# Fitting a minibinder to isochorismatase

The surface of isochorismatase that this binder covers consists of short helices and their connecting loops, where exposed hydrophobic side chains lie among polar and charged ones. The binder has 69 residues and three helices. All structures here are computed, and every gain or loss in binding is a prediction rather than a measurement.

Target sequence: MSQGKLIYDIADFYAEIAAILRITTEELAEFESPQEAGVDSVRLLTLSEKWRKRGIDVSFMELAERPGFTAWWELLSARMPVTECEHP

Starting binder: SNERARRGVKRWFSDMIDQYIREEGISEEEAVEELREFARRYAREEGSEELLRRLMELIDEAVEERRAQ

Each candidate is made from, and compared with, the best design so far, called the parent. Changed residues always belong to the binder.

## The edges of the interface

Problem: Is Gln19 to His expected to weaken binding?

Solution: No, far better binding is predicted, and this candidate becomes the parent. Gln19, on helix 1, grazes target Asp40, and histidine only grazes target Gln35, which explains little. The benefit may be indirect: binder Trp12 gains hydrogen bonds to target Gln35 and Ser41, while binder Met16 shifts from Ser41 to Gln35.

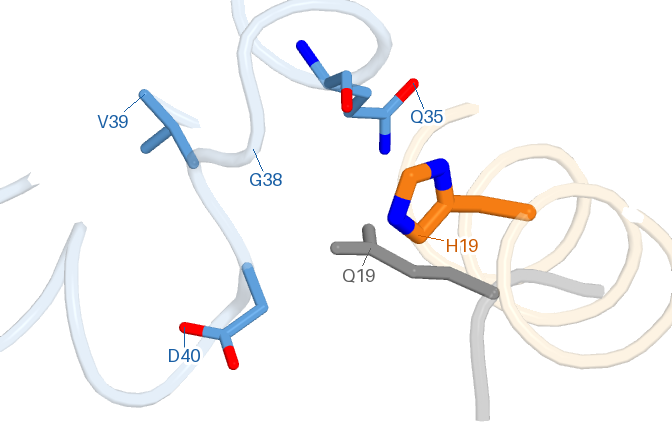
Gln19 to His near target Gln35 and Asp40, with the old side chain gray, the new one orange and target residues blue. Only one of the repeated predictions is pictured each time, with dashes for its possible hydrogen bonds; the discussion ignores those that don't recur across predictions.

Problem: Are Arg11 to Trp, Glu45 to Gln and Leu55 to Met together predicted to bind worse than the parent?

Solution: No, the prediction is better, and all three are carried forward. Trp11 lies against target Gln35, where arginine had no lasting partner. Gln45 removes a negative charge near target Glu49, and Met55 keeps leucine's contact with target Met61. Added surface and reduced repulsion could both help, but no single change can be credited.

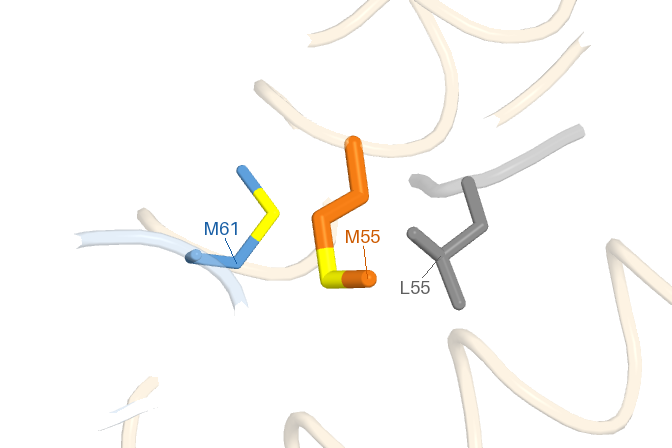
Leu55 to Met beside target Met61.

## The middle of the binding face

Problem: Is Phe38 to Val with Arg54 to Glu worth pursuing?

Solution: No, predicted binding is far worse. In the parent, Phe38 on helix 2 rests on target Leu45 and Phe60, and Arg54 on helix 3 forms a salt bridge with target Glu65. The candidate cannot be placed reliably, so we can only suspect the smaller side chain, the reversed charge, or both.

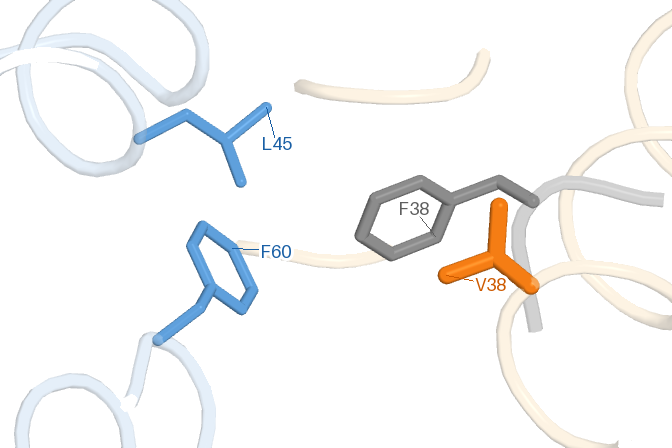
Phe38 to Val, with target Leu45 and Phe60.

Problem: What is the impact of Trp11 to Ala, Asp15 to Gly and Arg54 to Lys?

Solution: Strongly negative, by prediction. Lys54 preserves the salt bridge to target Glu65 and reaches target Met61. However, Ala11 hardly reaches target Gln35, and Gly15 gives up aspartate's hydrogen bonds to target Ser41. Those losses are the likelier causes, and glycine may also loosen the helix.

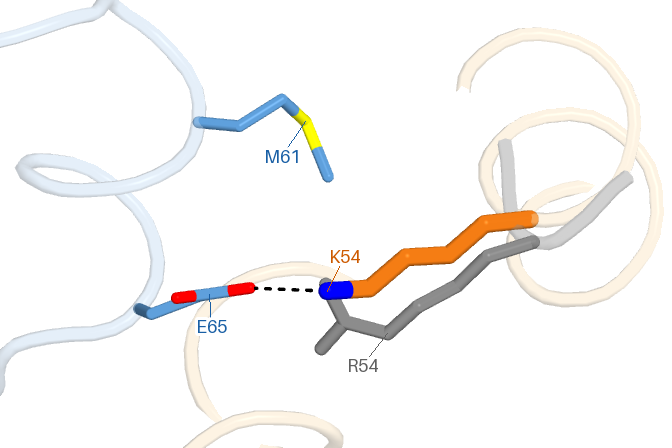
Arg54 to Lys near target Met61 and Glu65.

Problem: Good or bad for binding: Trp12 to Lys with His19 to Met?

Solution: Very bad, the model suggests. The parent's Trp12 nestles among target Gln35, Val39, Asp40, Ser41, Leu44 and Ala64, while its His19 now meets target Val42. No trustworthy arrangement emerges for the candidate. A flexible, charged lysine probably replaces the broad ring poorly, though methionine may contribute.

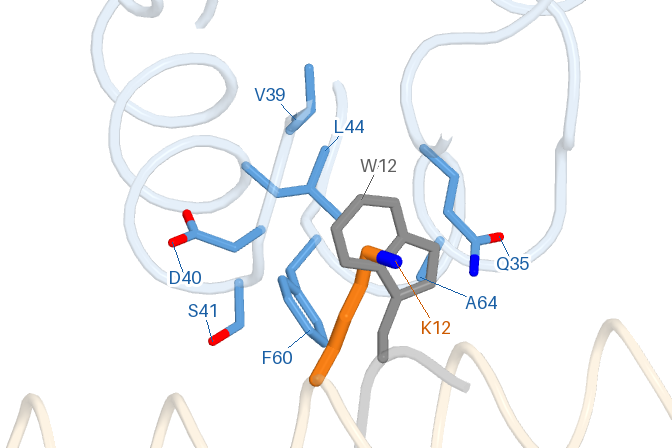
Trp12 to Lys among target Gln35, Val39, Leu44 and Ala64.

Problem: Does Gly8 to Ser with Val9 to Lys improve on the parent?

Solution: No, computed binding declines sharply. Glycine only skims target Ala64, whereas Ser8 hydrogen-bonds to target Gln35. But Val9 touches target Met61, Ala64 and Glu65, and lysine retains only Glu65. Binder Phe38 also leaves target Phe60. Lysine may be too long and polar for this spot.

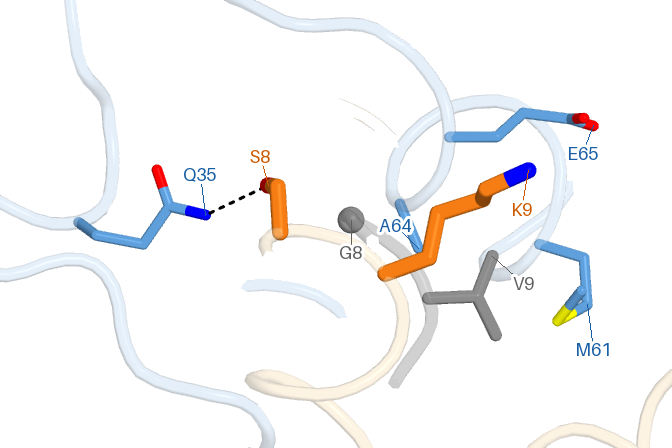
Gly8 to Ser and Val9 to Lys near target Gln35, Met61, Ala64 and Glu65.

## Helix 2 and the start of helix 1

Problem: Is Phe38 to Ser predicted to bind less well than the parent?

Solution: Yes, its predicted binding is much weaker. Serine loses the ring's contacts with target Leu45 and Phe60, and neighbouring binder Tyr42 lets go of target Met61. This change stands alone, so position 38 itself matters, probably by covering that hydrophobic patch.

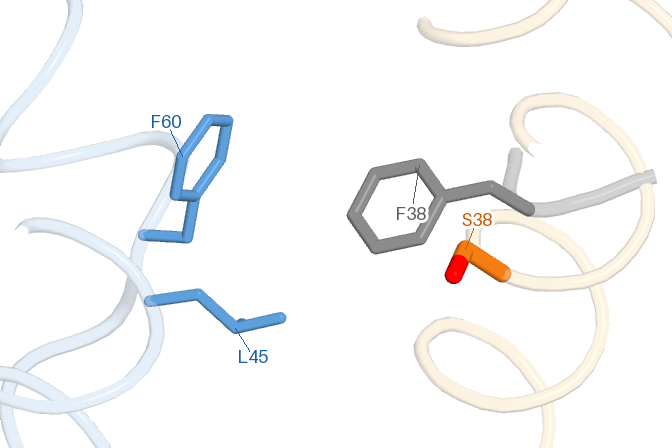
Phe38 to Ser opposite target Leu45 and Phe60.

Problem: Is Phe38 to Glu with Glu46 to Asp expected to bind worse?

Solution: Yes, far worse in the model. Glu38 abandons target Leu45 and Phe60 and merely brushes target Met61. The shorter Asp46 loses the salt bridge to target Arg52 and sits near negatively charged target Glu62. Both acids look poorly placed.

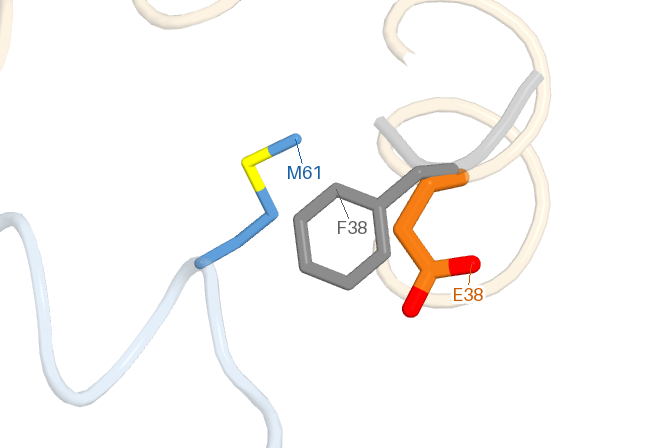
Phe38 to Glu near target Met61, with the old binder laid onto the new pose.

Problem: Is Ala5 to Tyr with Phe38 to Leu worth keeping?

Solution: No, it is predicted to bind far worse. Ala5 sits against target Glu65, but tyrosine finds no stable partner. Leu38 keeps target Leu45 and loses Phe60, and binder Tyr42 loses hydrogen bonds to target Ser59 and Met61. Hydrophobicity alone may not suffice at 38, although Tyr5 clouds the comparison.

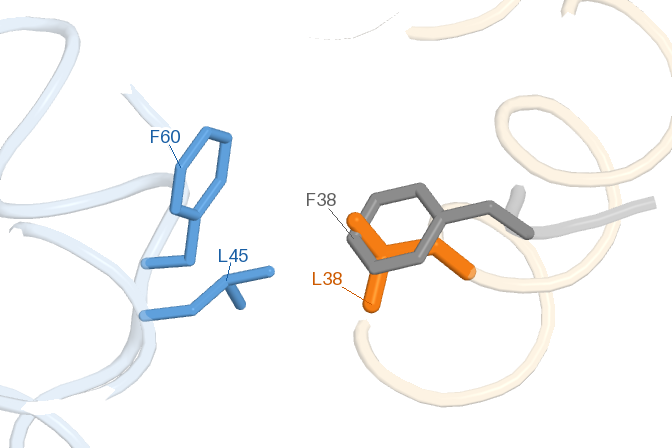
Phe38 to Leu beside target Leu45 and Phe60.

Problem: How would we describe the effect of Ala5 to Asp?

Solution: Negative, most likely. Alanine's contact with target Glu65 gives way to two neighbouring negative charges, and binder Arg4 slips off target Pro67. Repulsion plausibly displaces this end of helix 1.

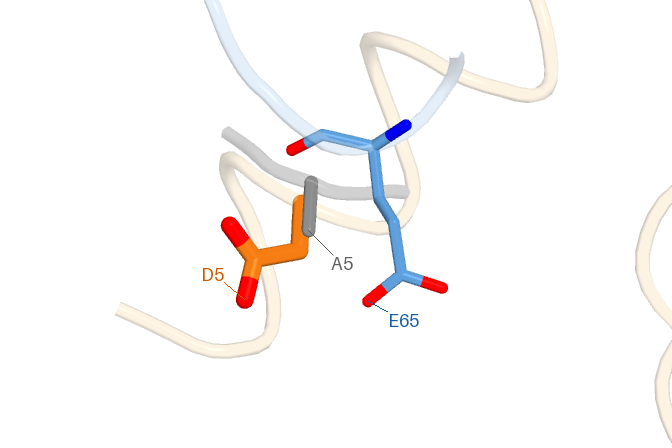
Ala5 to Asp next to target Glu65.

Problem: Good or bad: Phe13 to Ile with Phe38 to Trp?

Solution: Bad, according to the prediction. Ile13 loses phenylalanine's contact with target Met61, and Trp38 holds target Phe60 but not Leu45. A larger ring does not guarantee better coverage, though either change could cause the decline.

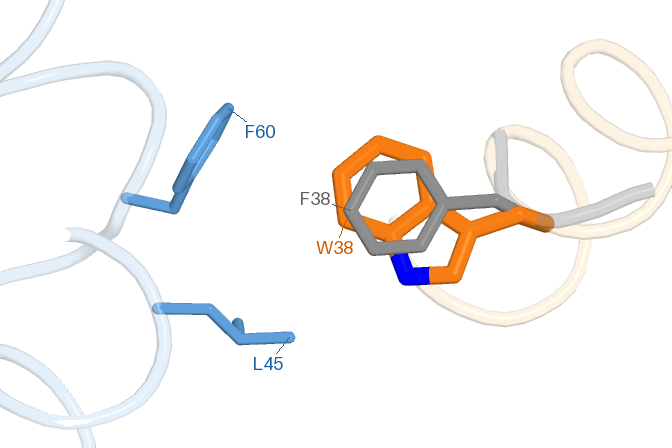
Phe38 to Trp, with target Leu45 and Phe60.

## Along helix 1

Problem: Is predicted binding improved by Gly8 to Ser with Trp12 to Tyr?

Solution: Yes, predicted binding improves, and this candidate becomes the parent. Ser8 hydrogen-bonds to target Gln35 and the backbone of target Ala64, and touches target Pro67, all beyond what glycine offers. Tyr12 keeps tryptophan's contacts except target Val39. Neither change is tested alone, but serine's success in this pair points to Lys9 as the earlier liability.

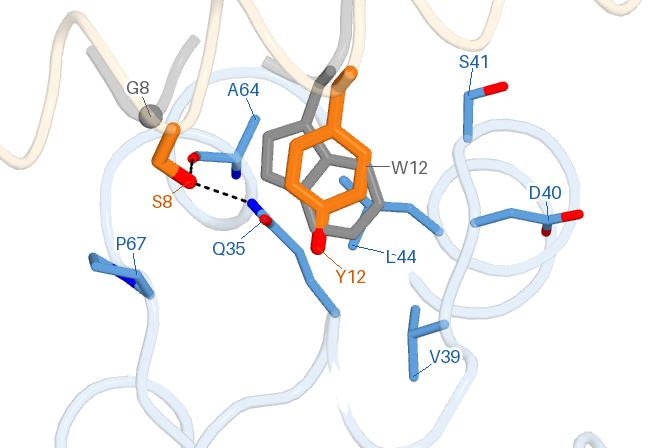
Gly8 to Ser and Trp12 to Tyr among target Gln35, Leu44, Ala64 and Pro67.

Problem: Would we expect Val9 to Ala with Glu46 to Met to bind less well?

Solution: No, comparable binding is expected, and the parent stays. Ala9 loses target Met61 and Glu65 but stays against target Ala64, adding a hydrogen bond between backbones. Met46 rests against target Arg52 in place of the salt bridge. That bridge seems dispensable, unless the changes offset each other.

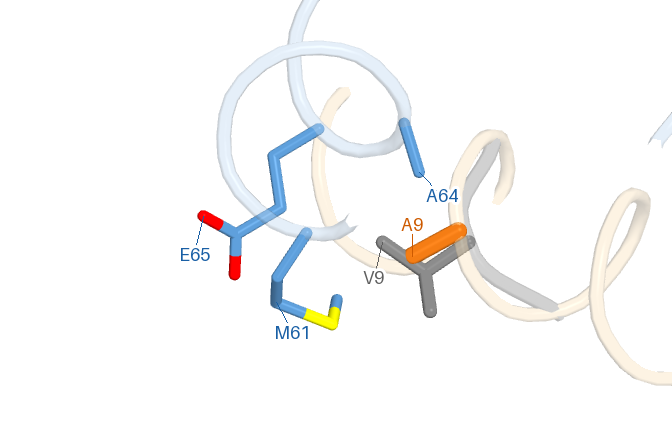
Val9 to Ala near target Met61, Ala64 and Glu65.

Problem: Is His19 to Arg predicted to bind worse than the parent?

Solution: No, it is expected to bind about equally, so histidine stays. In this parent, His19 hydrogen-bonds to target Asp40 and touches target Val42. Arginine keeps Val42 and forms a salt bridge with Asp40, but approaches positively charged target Arg43. Attraction and repulsion may cancel.

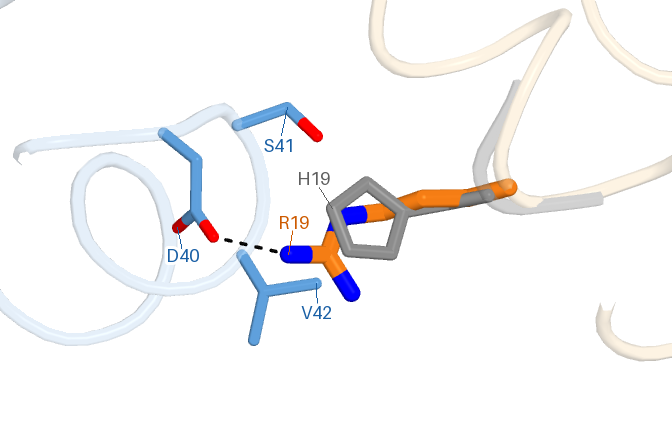
His19 to Arg beside target Asp40 and Val42.

## Around target Met61

Problem: Is Met55 to Lys worth pursuing?

Solution: No, computed binding is far worse. Lysine still touches target Met61, as methionine does, but brings a charge to a hydrophobic contact. This may unsettle helix 2: binder Tyr42 loses its side-chain contact with target Phe60 and its hydrogen bond to Met61, and binder Glu46 parts from target Arg52.

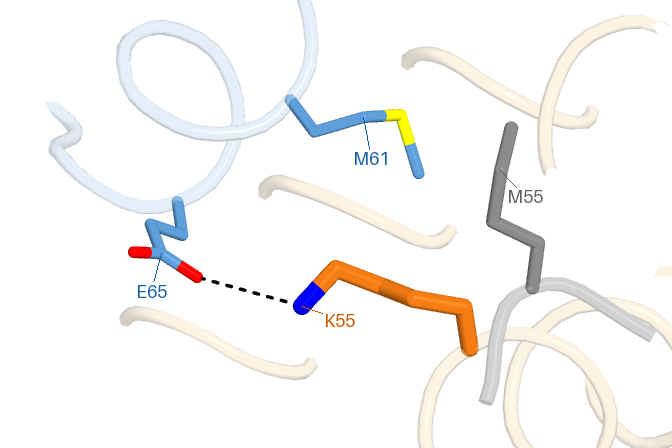
Met55 to Lys near target Met61 and Glu65.

Problem: What impact do Phe13 to Gln, Phe38 to Tyr and Met55 to Leu have?

Solution: A large negative one is predicted. Leu55 maintains contact with target Met61, but Gln13 scarcely reaches it, and Tyr38 only skims target Leu45, Phe60 and Met61. Since leucine is present in earlier parents, the added polarity at 13 and 38 is the likelier cause.

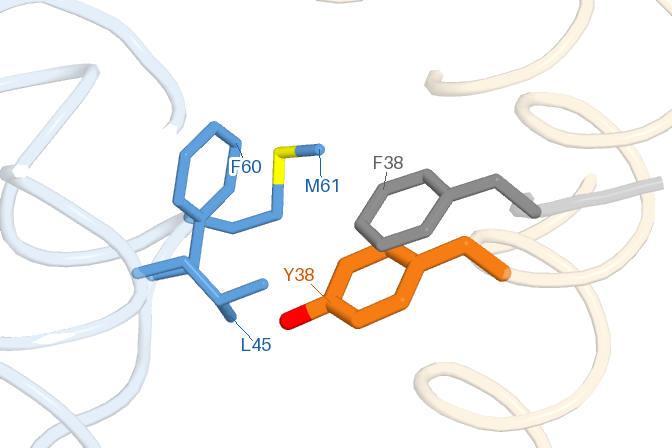
Phe38 to Tyr opposite target Leu45, Phe60 and Met61.

## Around target Asp40 and Ser41

Problem: Good or bad for binding: Asp15 to Thr?

Solution: Bad, in the model. Despite lying near negatively charged target Asp40, Asp15 hydrogen-bonds to both the backbone and side chain of target Ser41. Threonine keeps neither bond, perhaps because its hydroxyl falls short, and binder His19 loses its bond to Asp40.

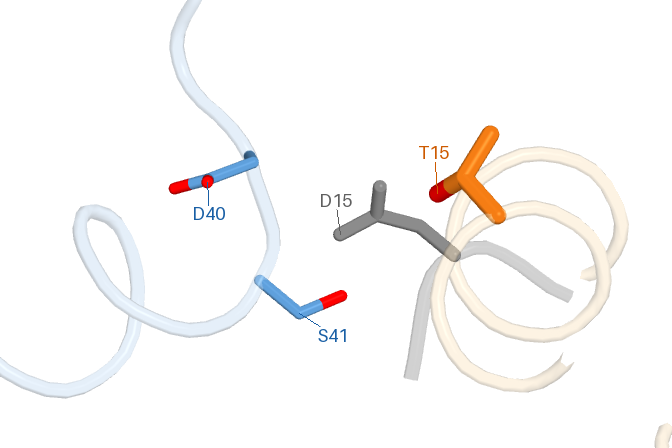
Asp15 to Thr near target Asp40 and Ser41.

Problem: Do Ser8 to Arg, Asp15 to Phe and Glu46 to Asn improve computed binding?

Solution: No, predicted binding falls steeply. Arg8 trades serine's hydrogen bonds for one to the backbone of target Glu65, lying along target Arg66 and Pro67. Phe15 covers target Asp40 and Ser41 without aspartate's hydrogen bonds. Asn46 hydrogen-bonds to target Arg52, replacing the salt bridge. The added bulk apparently cannot repay the lost polar contacts, though the blame cannot be divided.

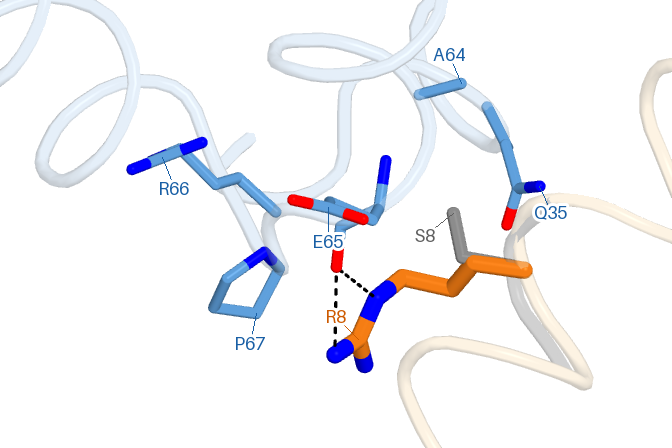
Ser8 to Arg among target Gln35, Ala64, Glu65, Arg66 and Pro67.

Problem: Is Asp15 to Asn expected to bind less well than the parent?

Solution: No, similar binding is predicted, and the parent is retained. Asparagine preserves the hydrogen bonds to target Ser41 and removes the charge beside target Asp40, although binder Trp11 and His19 lose hold of Asp40. Set against threonine, this suggests that reaching Ser41 matters more than charge.

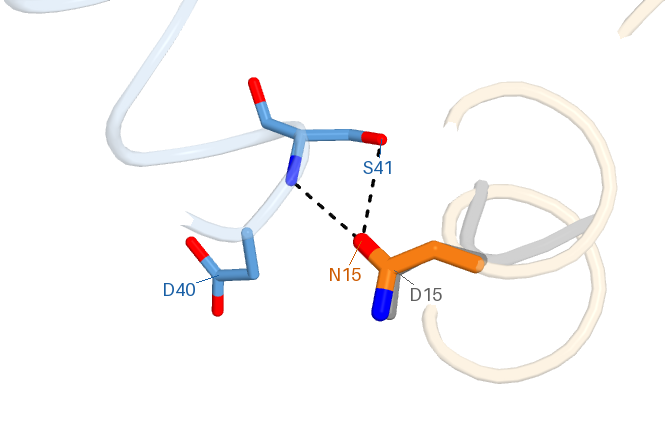
Asp15 to Asn beside target Asp40 and Ser41.

## What this surface asks of a binder

The best design carries Ser8, Trp11, Tyr12, His19, Gln45 and Met55. It has a confidently modelled interface and is predicted to bind far better than the starting binder.

Final binder: SNERARRSVKWYFSDMIDHYIREEGISEEEAVEELREFARRYARQEGSEELLRRMMELIDEAVEERRAQ

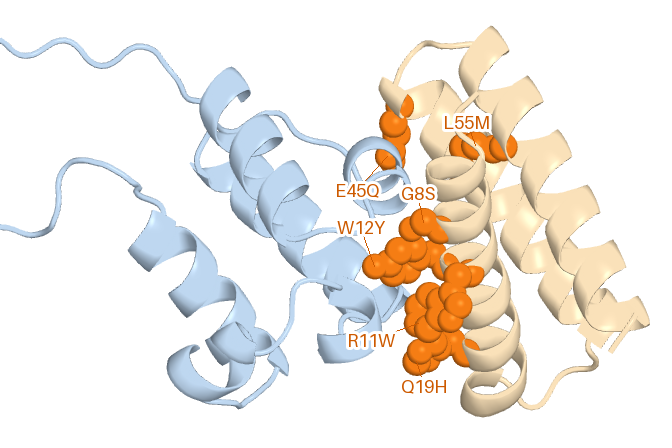
The final complex, with the target pale blue, the binder pale orange and side chains that differ from the start as orange spheres.

The predictions favor a hydrophobic centre. Binder Phe38 covers target Leu45 and Phe60, and every candidate replacing it fares worse, although only serine is tested alone. Binder Phe13, Leu51 and Met55 gather around target Met61, while binder Tyr42 hydrogen-bonds to the adjacent backbone.

On helix 1, they favor an aromatic ring at 12, small uncharged residues at 5 and 9, and Asp or Asn at 15 to hydrogen-bond with target Ser41. Histidine or arginine suits 19, near target Asp40. Ser8 and Trp11 both meet target Gln35, though their support comes only from combined changes. Position 46 appears more forgiving, accepting methionine in one pairing.

The predictions argue against an acid at 5 beside target Glu65, lysine at 55 and probably at 9 and 12, a small or polar residue at 38, and any side chain at 15 that gives up the hydrogen bonds to target Ser41.